Designing a minibinder against a DNA-packaging protein

Target sequence: MEELIRLTKQSLSIISTARLKDNEIELLIKAGIADLKRLGINASEMTEDSLIQSAIIMFVKSNFGNTDIKEKELAQNTNSLLCNNLSLSSEYKIKEEVDNNA

Starting binder sequence: SSRRRRRRQLEAALEQQDRFREFLREVADDDDDGDDSSLSYRLSYELLYRVLSEAVRLLRRLAAAEAQ

Structure prediction before any mutation:
Amino acid sequence: MEELIRLTKQSLSIISTARLKDNEIELLIKAGIADLKRLGINASEMTEDSLIQSAIIMFVKSNFGNTDIKEKELAQNTNSLLCNNLSLSSEYKIKEEVDNNA
Amino acid sequence: SSRRRRRRQLEAALEQQDRFREFLREVADDDDDGDDSSLSYRLSYELLYRVLSEAVRLLRRLAAAEAQ
């Protein structure tokens, strides 16, 4: 988690003025992980993977409050492409849950 | 047939993402007049280009796996 927070701050070009933004970033990272899990992607067990990290970072960037609208749109598009790529790879998908009868 | 469907999906994704990557590079060239050195323009284009390059690499690996 802390490493992912550090990478996310680095990607947002945040020499952040305060640690206040750390809480918002952490919440958005958790939301990004949950969104990937909802799509069937094994994000919570693969937070060290560069593509998983990139997908989470794009999710944060698209939802971070002070980000320019043009940057948010680009981040949203990139997140969508990453999610599609990850869904095409069996290495990144959560194992089948037939037993759970979802 | 499932191999053919998967291959078509991979080829479509490769074409789309390659075009988007080229679009980002063209936008970066047009926006970079040396007038705005703000963090937003540098991080937007550089980060997106790097991420898309990684995404295309994954698709190429998957396409190679389907060919074998």
């Amino acid at each position: 988690m802390e490493e992912l927070i550090r990478l996310t701050k680095q990607s947002l070009s945040i020499i952040s003025t305060a640690r206040l933004k750390d809480n918002e970033i952490e919440l958005l990272i958790k939301a990004g992980i949950a969104d990937l899990k909802r799509l069937g992607i094994n994000a919570s067990e693969m937070t060290e993977d560069s593509l998983i990290q990139s997908a989470i970072i794009m999710f944060v960037k698209s939802n971070f409050g002070n980000t320019d609208i043009k940057e948010k749109e680009l981040a949203q598009n990139t997140n969508s492409l990453l999610c599609n790529n990850l869904s095409l790879s069996s290495e990144y998908k959560i194992k089948e849950e037939v037993d759970n009868n979802a | 047939s499932s191999r053919r469907r998967r291959r078509r999906q991979l080829e479509a994704a490769l074409e789309q993402q390659d075009r988007f990557r080229e679009f980002l590079r063209e936008v970066a060239d047009d926006d970079d007049d040396g007038d705005d050195s703000s963090l937003s323009y540098r991080l937007s284009y550089e980060l997106l280009y790097r991420v898309l390059s990684e995404a295309v690499r994954l698709l190429r690996r998957l396409a190679a796996a389907e060919a074998q």

None of these binders has been made or tested, so every structure and binding effect described here is a computed prediction.

1. Problem: What does L10I, in the binder's first helix, do to the starting design? Solution: Predicted affinity rises, and the mutant becomes the running best. Leu10 rests against the target's Leu88, whereas Ile10 only grazes it. Isoleucine is just as hydrophobic but branches closer to the backbone; the looser contact does not explain the gain.

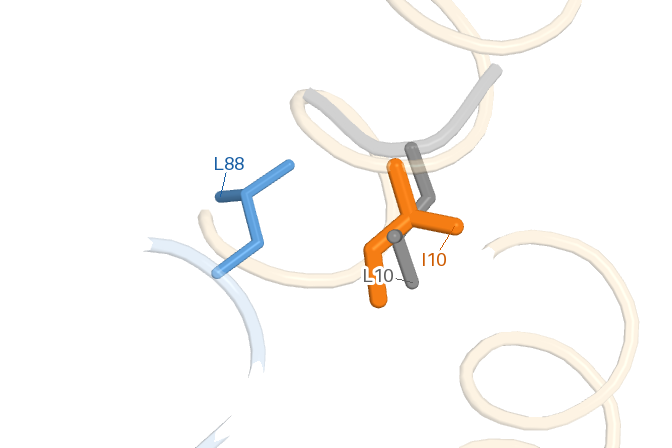
L10I beside the target's Leu88, with the old side chain gray, the new one orange and target residues blue, as in all the close-ups. The close-ups each come from a single predicted structure, whose polar contacts are dashed; the discussion ignores those that don't recur across predictions.

2. Problem: How does the running best respond to L24H, further along the first helix? Solution: Predicted affinity falls sharply, so Leu24 stays. The binder's leucine lies against the target's Leu74, and with histidine the complex can no longer be modelled reliably. A polar ring probably suits this hydrophobic spot poorly.

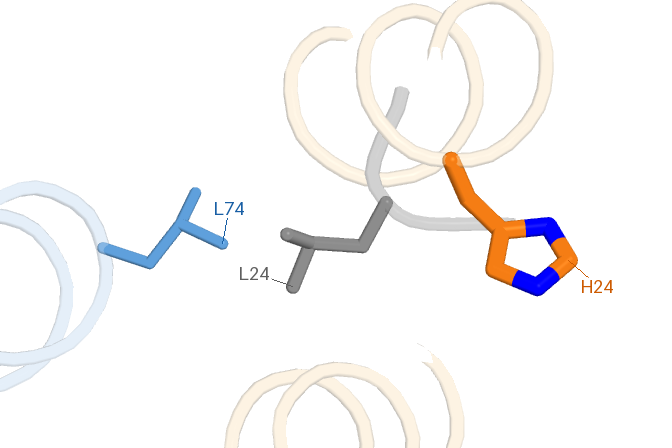
L24H, laid onto the earlier design's pose, near the target's Leu74.

3. Problem: What happens with L39F/L43A, in the binder's second helix? Solution: The pair lowers predicted affinity and is dropped. Neither leucine holds a consistent target contact in the running best, and the mutant's placement is uncertain. One side chain grows while the other shrinks, but the contacts do not show which matters, or why.

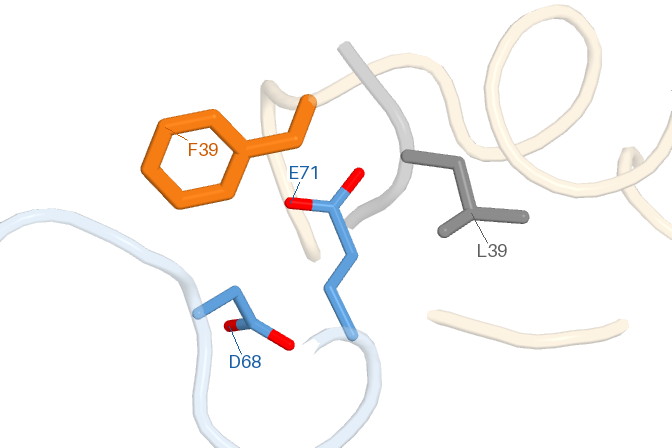
L39F with the target's Asp68 and Glu71.

4. Problem: How does E54N/A55S, at neighboring positions in the second helix, fare? Solution: Predicted affinity falls, and the running best stands. The binder's Glu54 hydrogen-bonds to the target's Ser50, while the shorter Asn54 only brushes the target's Leu51. Ser55 forms a hydrogen bond to the target's Asn85, which Ala55 already reaches through a backbone bond. Losing the Ser50 bond may be the cost, though the mutations are not tested separately.

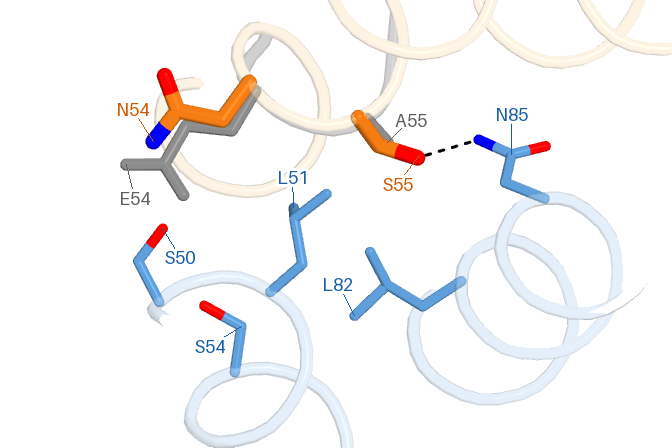
E54N/A55S with the target's Ser50, Leu51, Ser54, Leu82 and Asn85.

5. Problem: What is the effect of S44G/L59M, both in the second helix? Solution: There is a large fall in predicted affinity, and neither mutation is kept. In the running best, Ser44 touches and hydrogen-bonds to the target's Glu71, and Leu59 leans on the target's Asn85. The mutant has no dependable bound position. Glycine removes the hydroxyl and tends to destabilize helices, while methionine is more flexible than leucine; either could contribute.

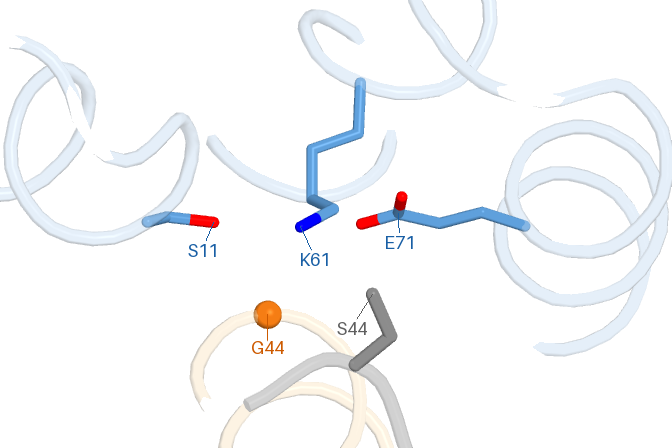
S44G with the target's Ser11, Lys61 and Glu71.

6. Problem: What does L48V, in the middle of the second helix, do? Solution: It raises predicted affinity and is carried forward. Val48 meets the same target residues as Leu48: Met58, Leu74 and Thr78. Elsewhere, the binder's Ser40 gains a hydrogen bond to the target's Glu71 and its Glu54 settles against the target's Leu51, while its Ala55 and Leu58 lose their contacts with the target's Asn85. A somewhat smaller hydrophobic side chain may let the helix seat better while still covering this patch.

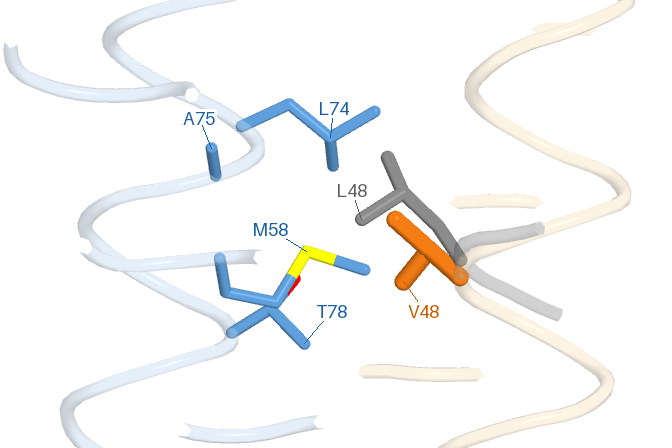
L48V with the target's Met58, Leu74, Ala75 and Thr78.

7. Problem: How does S40R/V51I, also in the second helix, compare with the running best? Solution: Predicted affinity rises, making this the new running best. Ser40 hydrogen-bonds to the target's Glu71, whereas Arg40 lies along it and forms a salt bridge. Ile51 keeps the valine's contacts with the target's Ser54 and Leu82, though the binder's Leu47 and Val48 lose touch with the target's Met58. The charge pairing and the slightly larger hydrophobic side chain are both plausible sources of the gain.

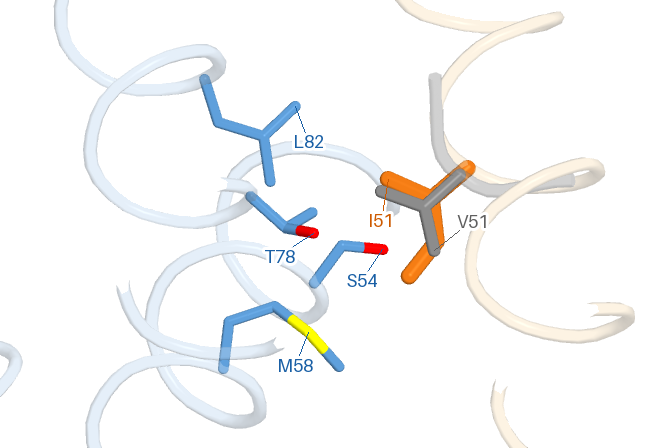
V51I with the target's Ser54, Met58, Thr78 and Leu82.

8. Problem: What follows from I10F/L62H, with a mutation in each helix? Solution: Predicted affinity falls steeply, and the mutant is set aside. Phe10 presses on the target's Leu88 more fully than Ile10 does. Leu62 covers the target's Leu88 and Ser89, but His62 leaves Leu88 for Ser89, Glu91 and a hydrogen bond to the Ser90 backbone. The binder's Leu59 also shifts from the target's Asn85 to Leu88. Trading leucine's hydrophobic contact for polar ones may be costly, although the bulky phenylalanine could share the blame.

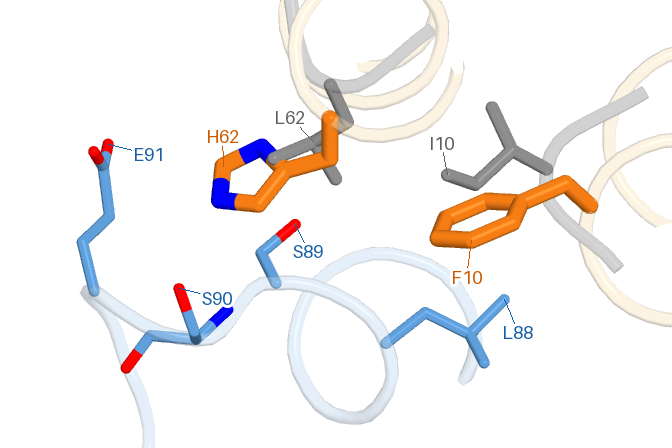
I10F/L62H with the target's Leu88, Ser89, Ser90 and Glu91.

9. Problem: What happens when Y41A/V48A puts two alanines into the second helix? Solution: The mutant falls below the running best in predicted affinity and is not kept. Tyr41 hydrogen-bonds to the target's Asp68 and lies against Asp68, Lys70 and Glu71; Ala41 keeps none of this. Val48 touches the target's Leu74 and Thr78, but Ala48 reaches only Leu74. The binder's Asp31 also loses its salt bridge to the target's Lys70. Alanine may be too small at position 48, but this pair alone cannot assign the loss.

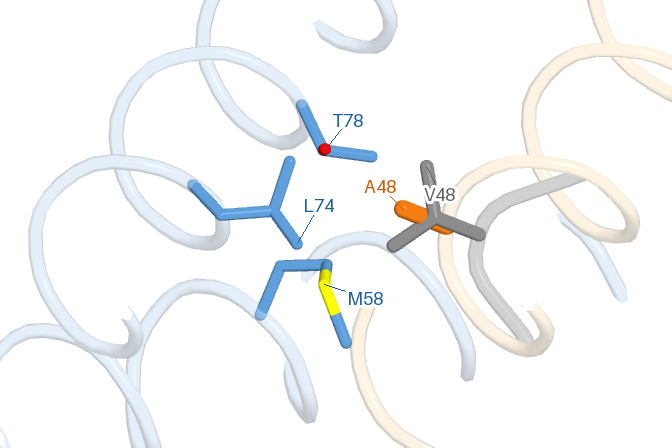
V48A with the target's Met58, Leu74 and Thr78.

10. Problem: How does L58H, late in the second helix, fare? Solution: Predicted affinity falls, so Leu58 remains. Histidine touches the target's Leu51 and Tyr92 just as leucine does, and the changes lie elsewhere. Hydrogen bonds from the binder's Gln17 and Tyr41 to the target's Asn85 and Asp68 disappear, as does the Asp31 salt bridge, while the binder gains contact with the target's Met58 and a backbone bond to Asn85. The cost may come from this rearrangement more than from the ring itself.

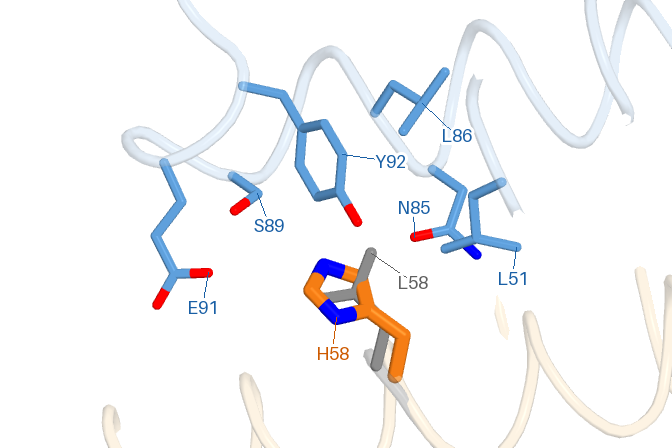
L58H with the target's Leu51, Asn85, Leu86, Ser89, Glu91 and Tyr92.

11. Problem: What does S44Y/L62T do in the second helix? Solution: It brings a fall in predicted affinity and is discarded. Ser44 only skims the target's Lys61, Glu71 and Leu74 here. Tyr44 presses against these and Met58, and hydrogen-bonds to the target's backbone at Glu71 and Ala75. The shorter Thr62, however, hardly reaches the target's Leu88 and Ser89, which Leu62 covers. Weaker packing there could outweigh the tyrosine's contacts, or the tyrosine could crowd its site.

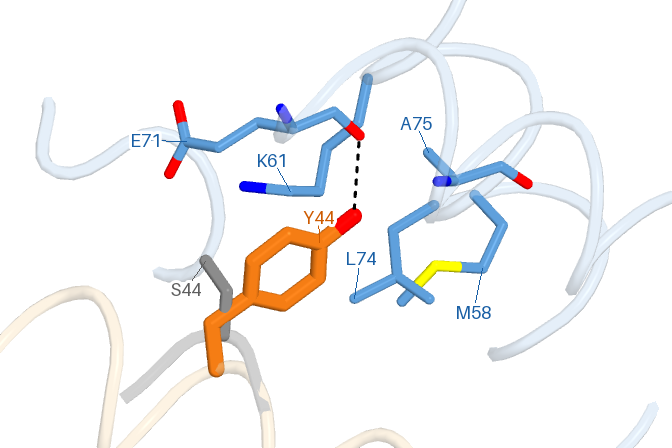
S44Y with the target's Met58, Lys61, Glu71, Leu74 and Ala75.

12. Problem: What is the result of L62Q on its own? Solution: Predicted affinity falls a long way, and Leu62 is retained. Gln62 stays against the target's Ser89 and adds hydrogen bonds to Ser90, but gives up Leu88. Added contacts from the binder's Ile10 to Leu88 and from its Ala55 to the target's Asn85 do not compensate. Histidine, threonine and glutamine all weaken or lose this position's hold on Leu88, which suggests that it needs a sizeable hydrophobic side chain.

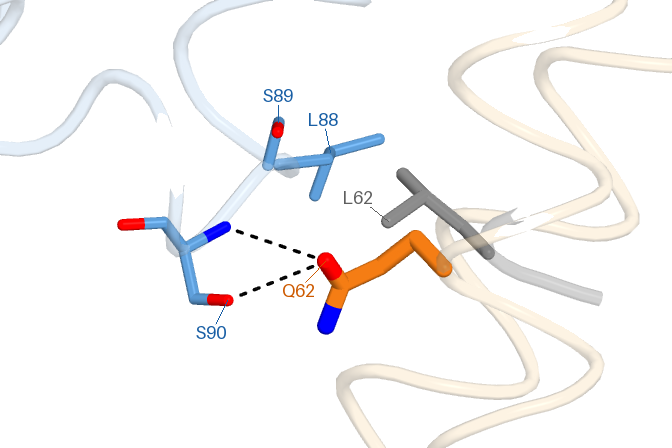
L62Q with the target's Leu88, Ser89 and Ser90.

13. Problem: What does Y41A do by itself? Solution: Predicted affinity is essentially unchanged, and the running best keeps Tyr41. Alanine again gives up the contacts with the target's Asp68, Lys70 and Glu71, and the binder's Arg40 loses its salt bridge to Glu71. These interactions apparently add little overall. That points to V48A as the likely cause of the fall with Y41A/V48A.

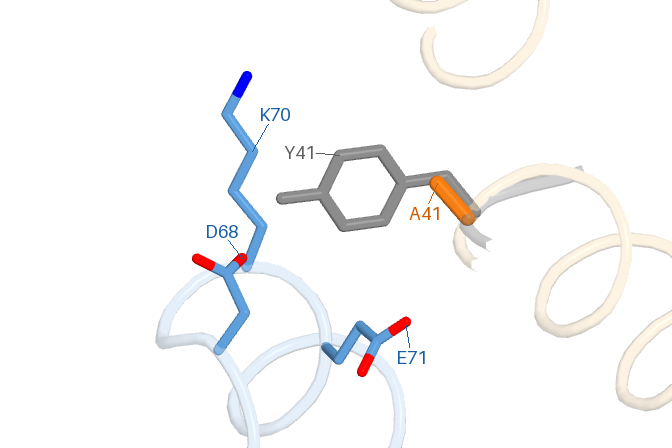
Y41A with the target's Asp68, Lys70 and Glu71.

14. Problem: How does Q17N/F20Q, in the first helix, compare? Solution: Predicted affinity rises, and both mutations join the running best. Asn17 keeps the hydrogen bond that Gln17 makes to the target's Asn85 but no longer touches the target's Leu81. Gln20 stays on Leu81 while giving up Phe20's contact with the target's Asn77. Smaller polar side chains may fit this face more comfortably, but the contacts do not explain the gain, and neither mutation can be credited alone.

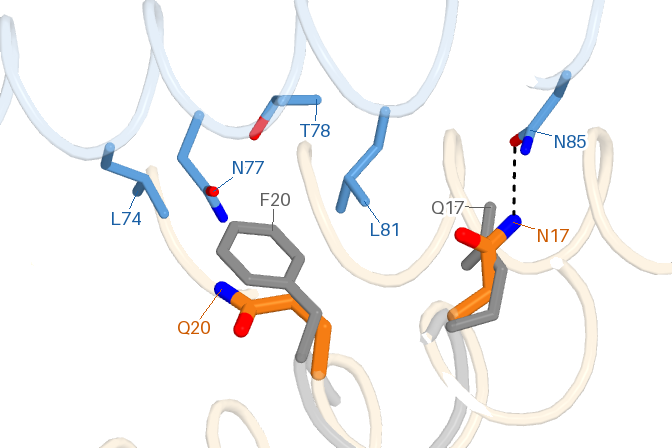
Q17N/F20Q with the target's Leu74, Asn77, Thr78, Leu81 and Asn85.

15. Problem: What happens with L39A/L58H, in the second helix? Solution: Predicted affinity holds about level, and the pair is not adopted. Neither Leu39 nor Ala39 engages the target consistently. His58 keeps leucine's contact with the target's Tyr92 but exchanges Leu51 for Ser89, to which it hydrogen-bonds. The binder's Arg40 loses its salt bridge. The new bond may offset the losses, but both L39A and the changed first helix distinguish this mutant from the earlier L58H, so the cause of the milder result is unclear.

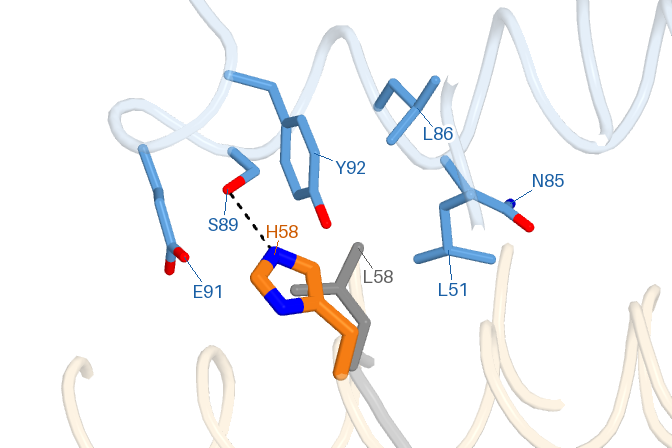
L58H with the target's Leu51, Asn85, Leu86, Ser89, Glu91 and Tyr92.

16. Problem: What does A12R/E66V, with a mutation in each helix, do? Solution: It leaves predicted affinity about where it is, and the running best stands. Neither binder position has a lasting target contact before or after, which probably explains why adding a positive charge and removing a negative one matter so little.

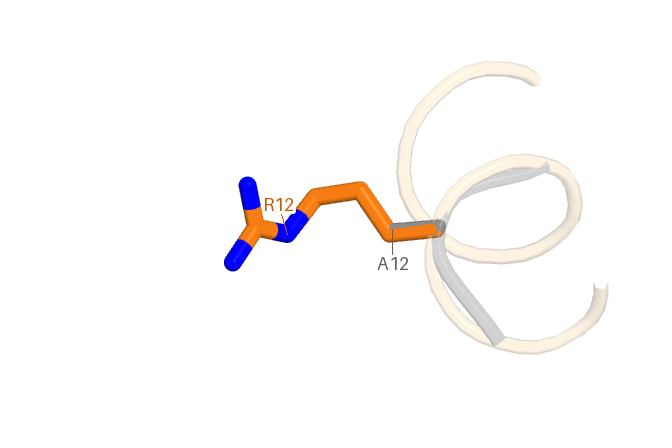
A12R, with no target residue close enough to be drawn.

17. Problem: How does the binder respond to R57S, in its second helix? Solution: There is no clear change in predicted affinity, so Arg57 stays. Neither arginine nor serine makes regular contact with the target, so the long charged side chain seems dispensable here.

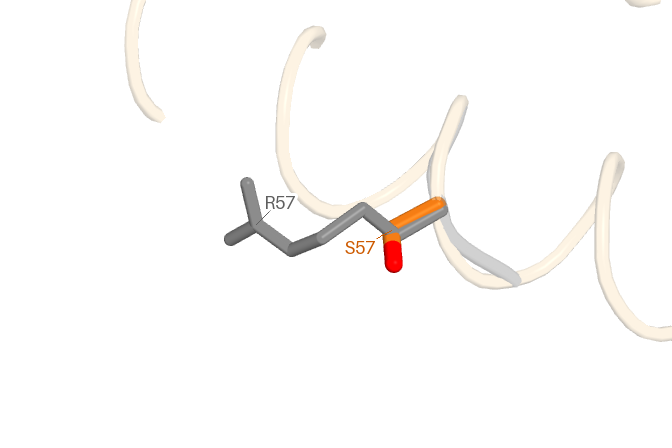
R57S, with no target residue near enough to show.

18. Problem: What is the effect of R7A, early in the first helix? Solution: Predicted affinity stays much the same, and the mutation is left out. Unlike the binder's neighboring Arg6, which hydrogen-bonds to the backbone of the target's Leu88, Arg7 has no stable target partner. Ala7 has none either, so little appears to be lost.

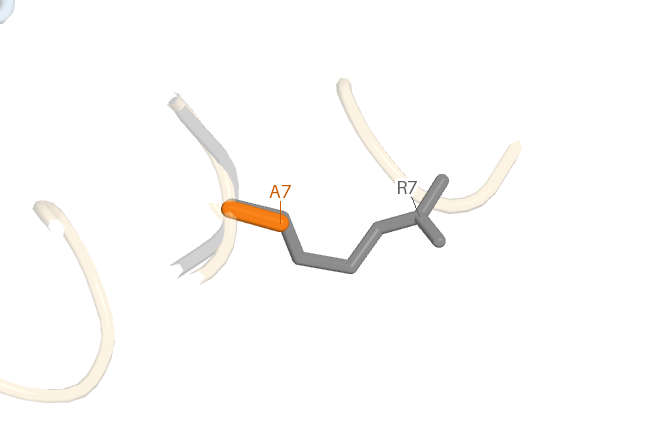
R7A, with no target residue within drawing range.

The best design overall comes from mutant 14 and carries L10I/Q17N/F20Q/S40R/L48V/V51I. Its predicted affinity is far above that of the starting design, and its interface is modelled with confidence.

Final binder sequence: SSRRRRRRQIEAALEQNDRQREFLREVADDDDDGDDSSLRYRLSYELVYRILSEAVRLLRRLAAAEAQ

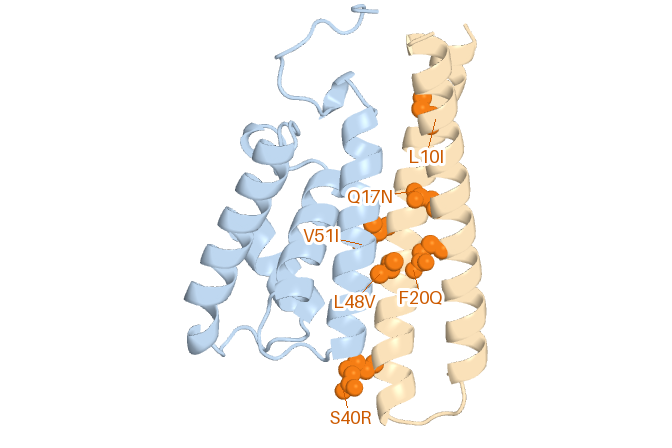
The whole final complex, with the target pale blue, the binder pale orange and the side chains that differ from the start as orange spheres.

For this target, the predictions favor hydrophobic side chains of the right size along the binder's second helix. Leu62 covers the target's Leu88 and Ser89, and Val48 suits the target's Leu74 and Thr78 better than leucine or, apparently, alanine. Ile51 meets the target's Ser54 and Leu82, and Leu58 meets its Leu51 and Tyr92, with histidine at best a match. In the first helix, the predictions favor isoleucine at position 10, leucine over histidine at 24, and the polar pair Asn17 and Gln20 against the target's Asn85 and Leu81.

Polar contacts complete the modelled interface: the binder's Arg40 and Ser44 pair with the target's Glu71, Glu54 with the target's Ser50, and Arg61 with the target's Glu91, though none is tested by a substitution of its own. Tyr41 seems dispensable despite its contacts, and the changes at positions 7, 12, 57 and 66 make little difference. The predictions argue most strongly against a polar residue at 62, histidine at 24 and the pair S44G/L59M, and they show that added hydrogen bonds need not make up for lost hydrophobic contact.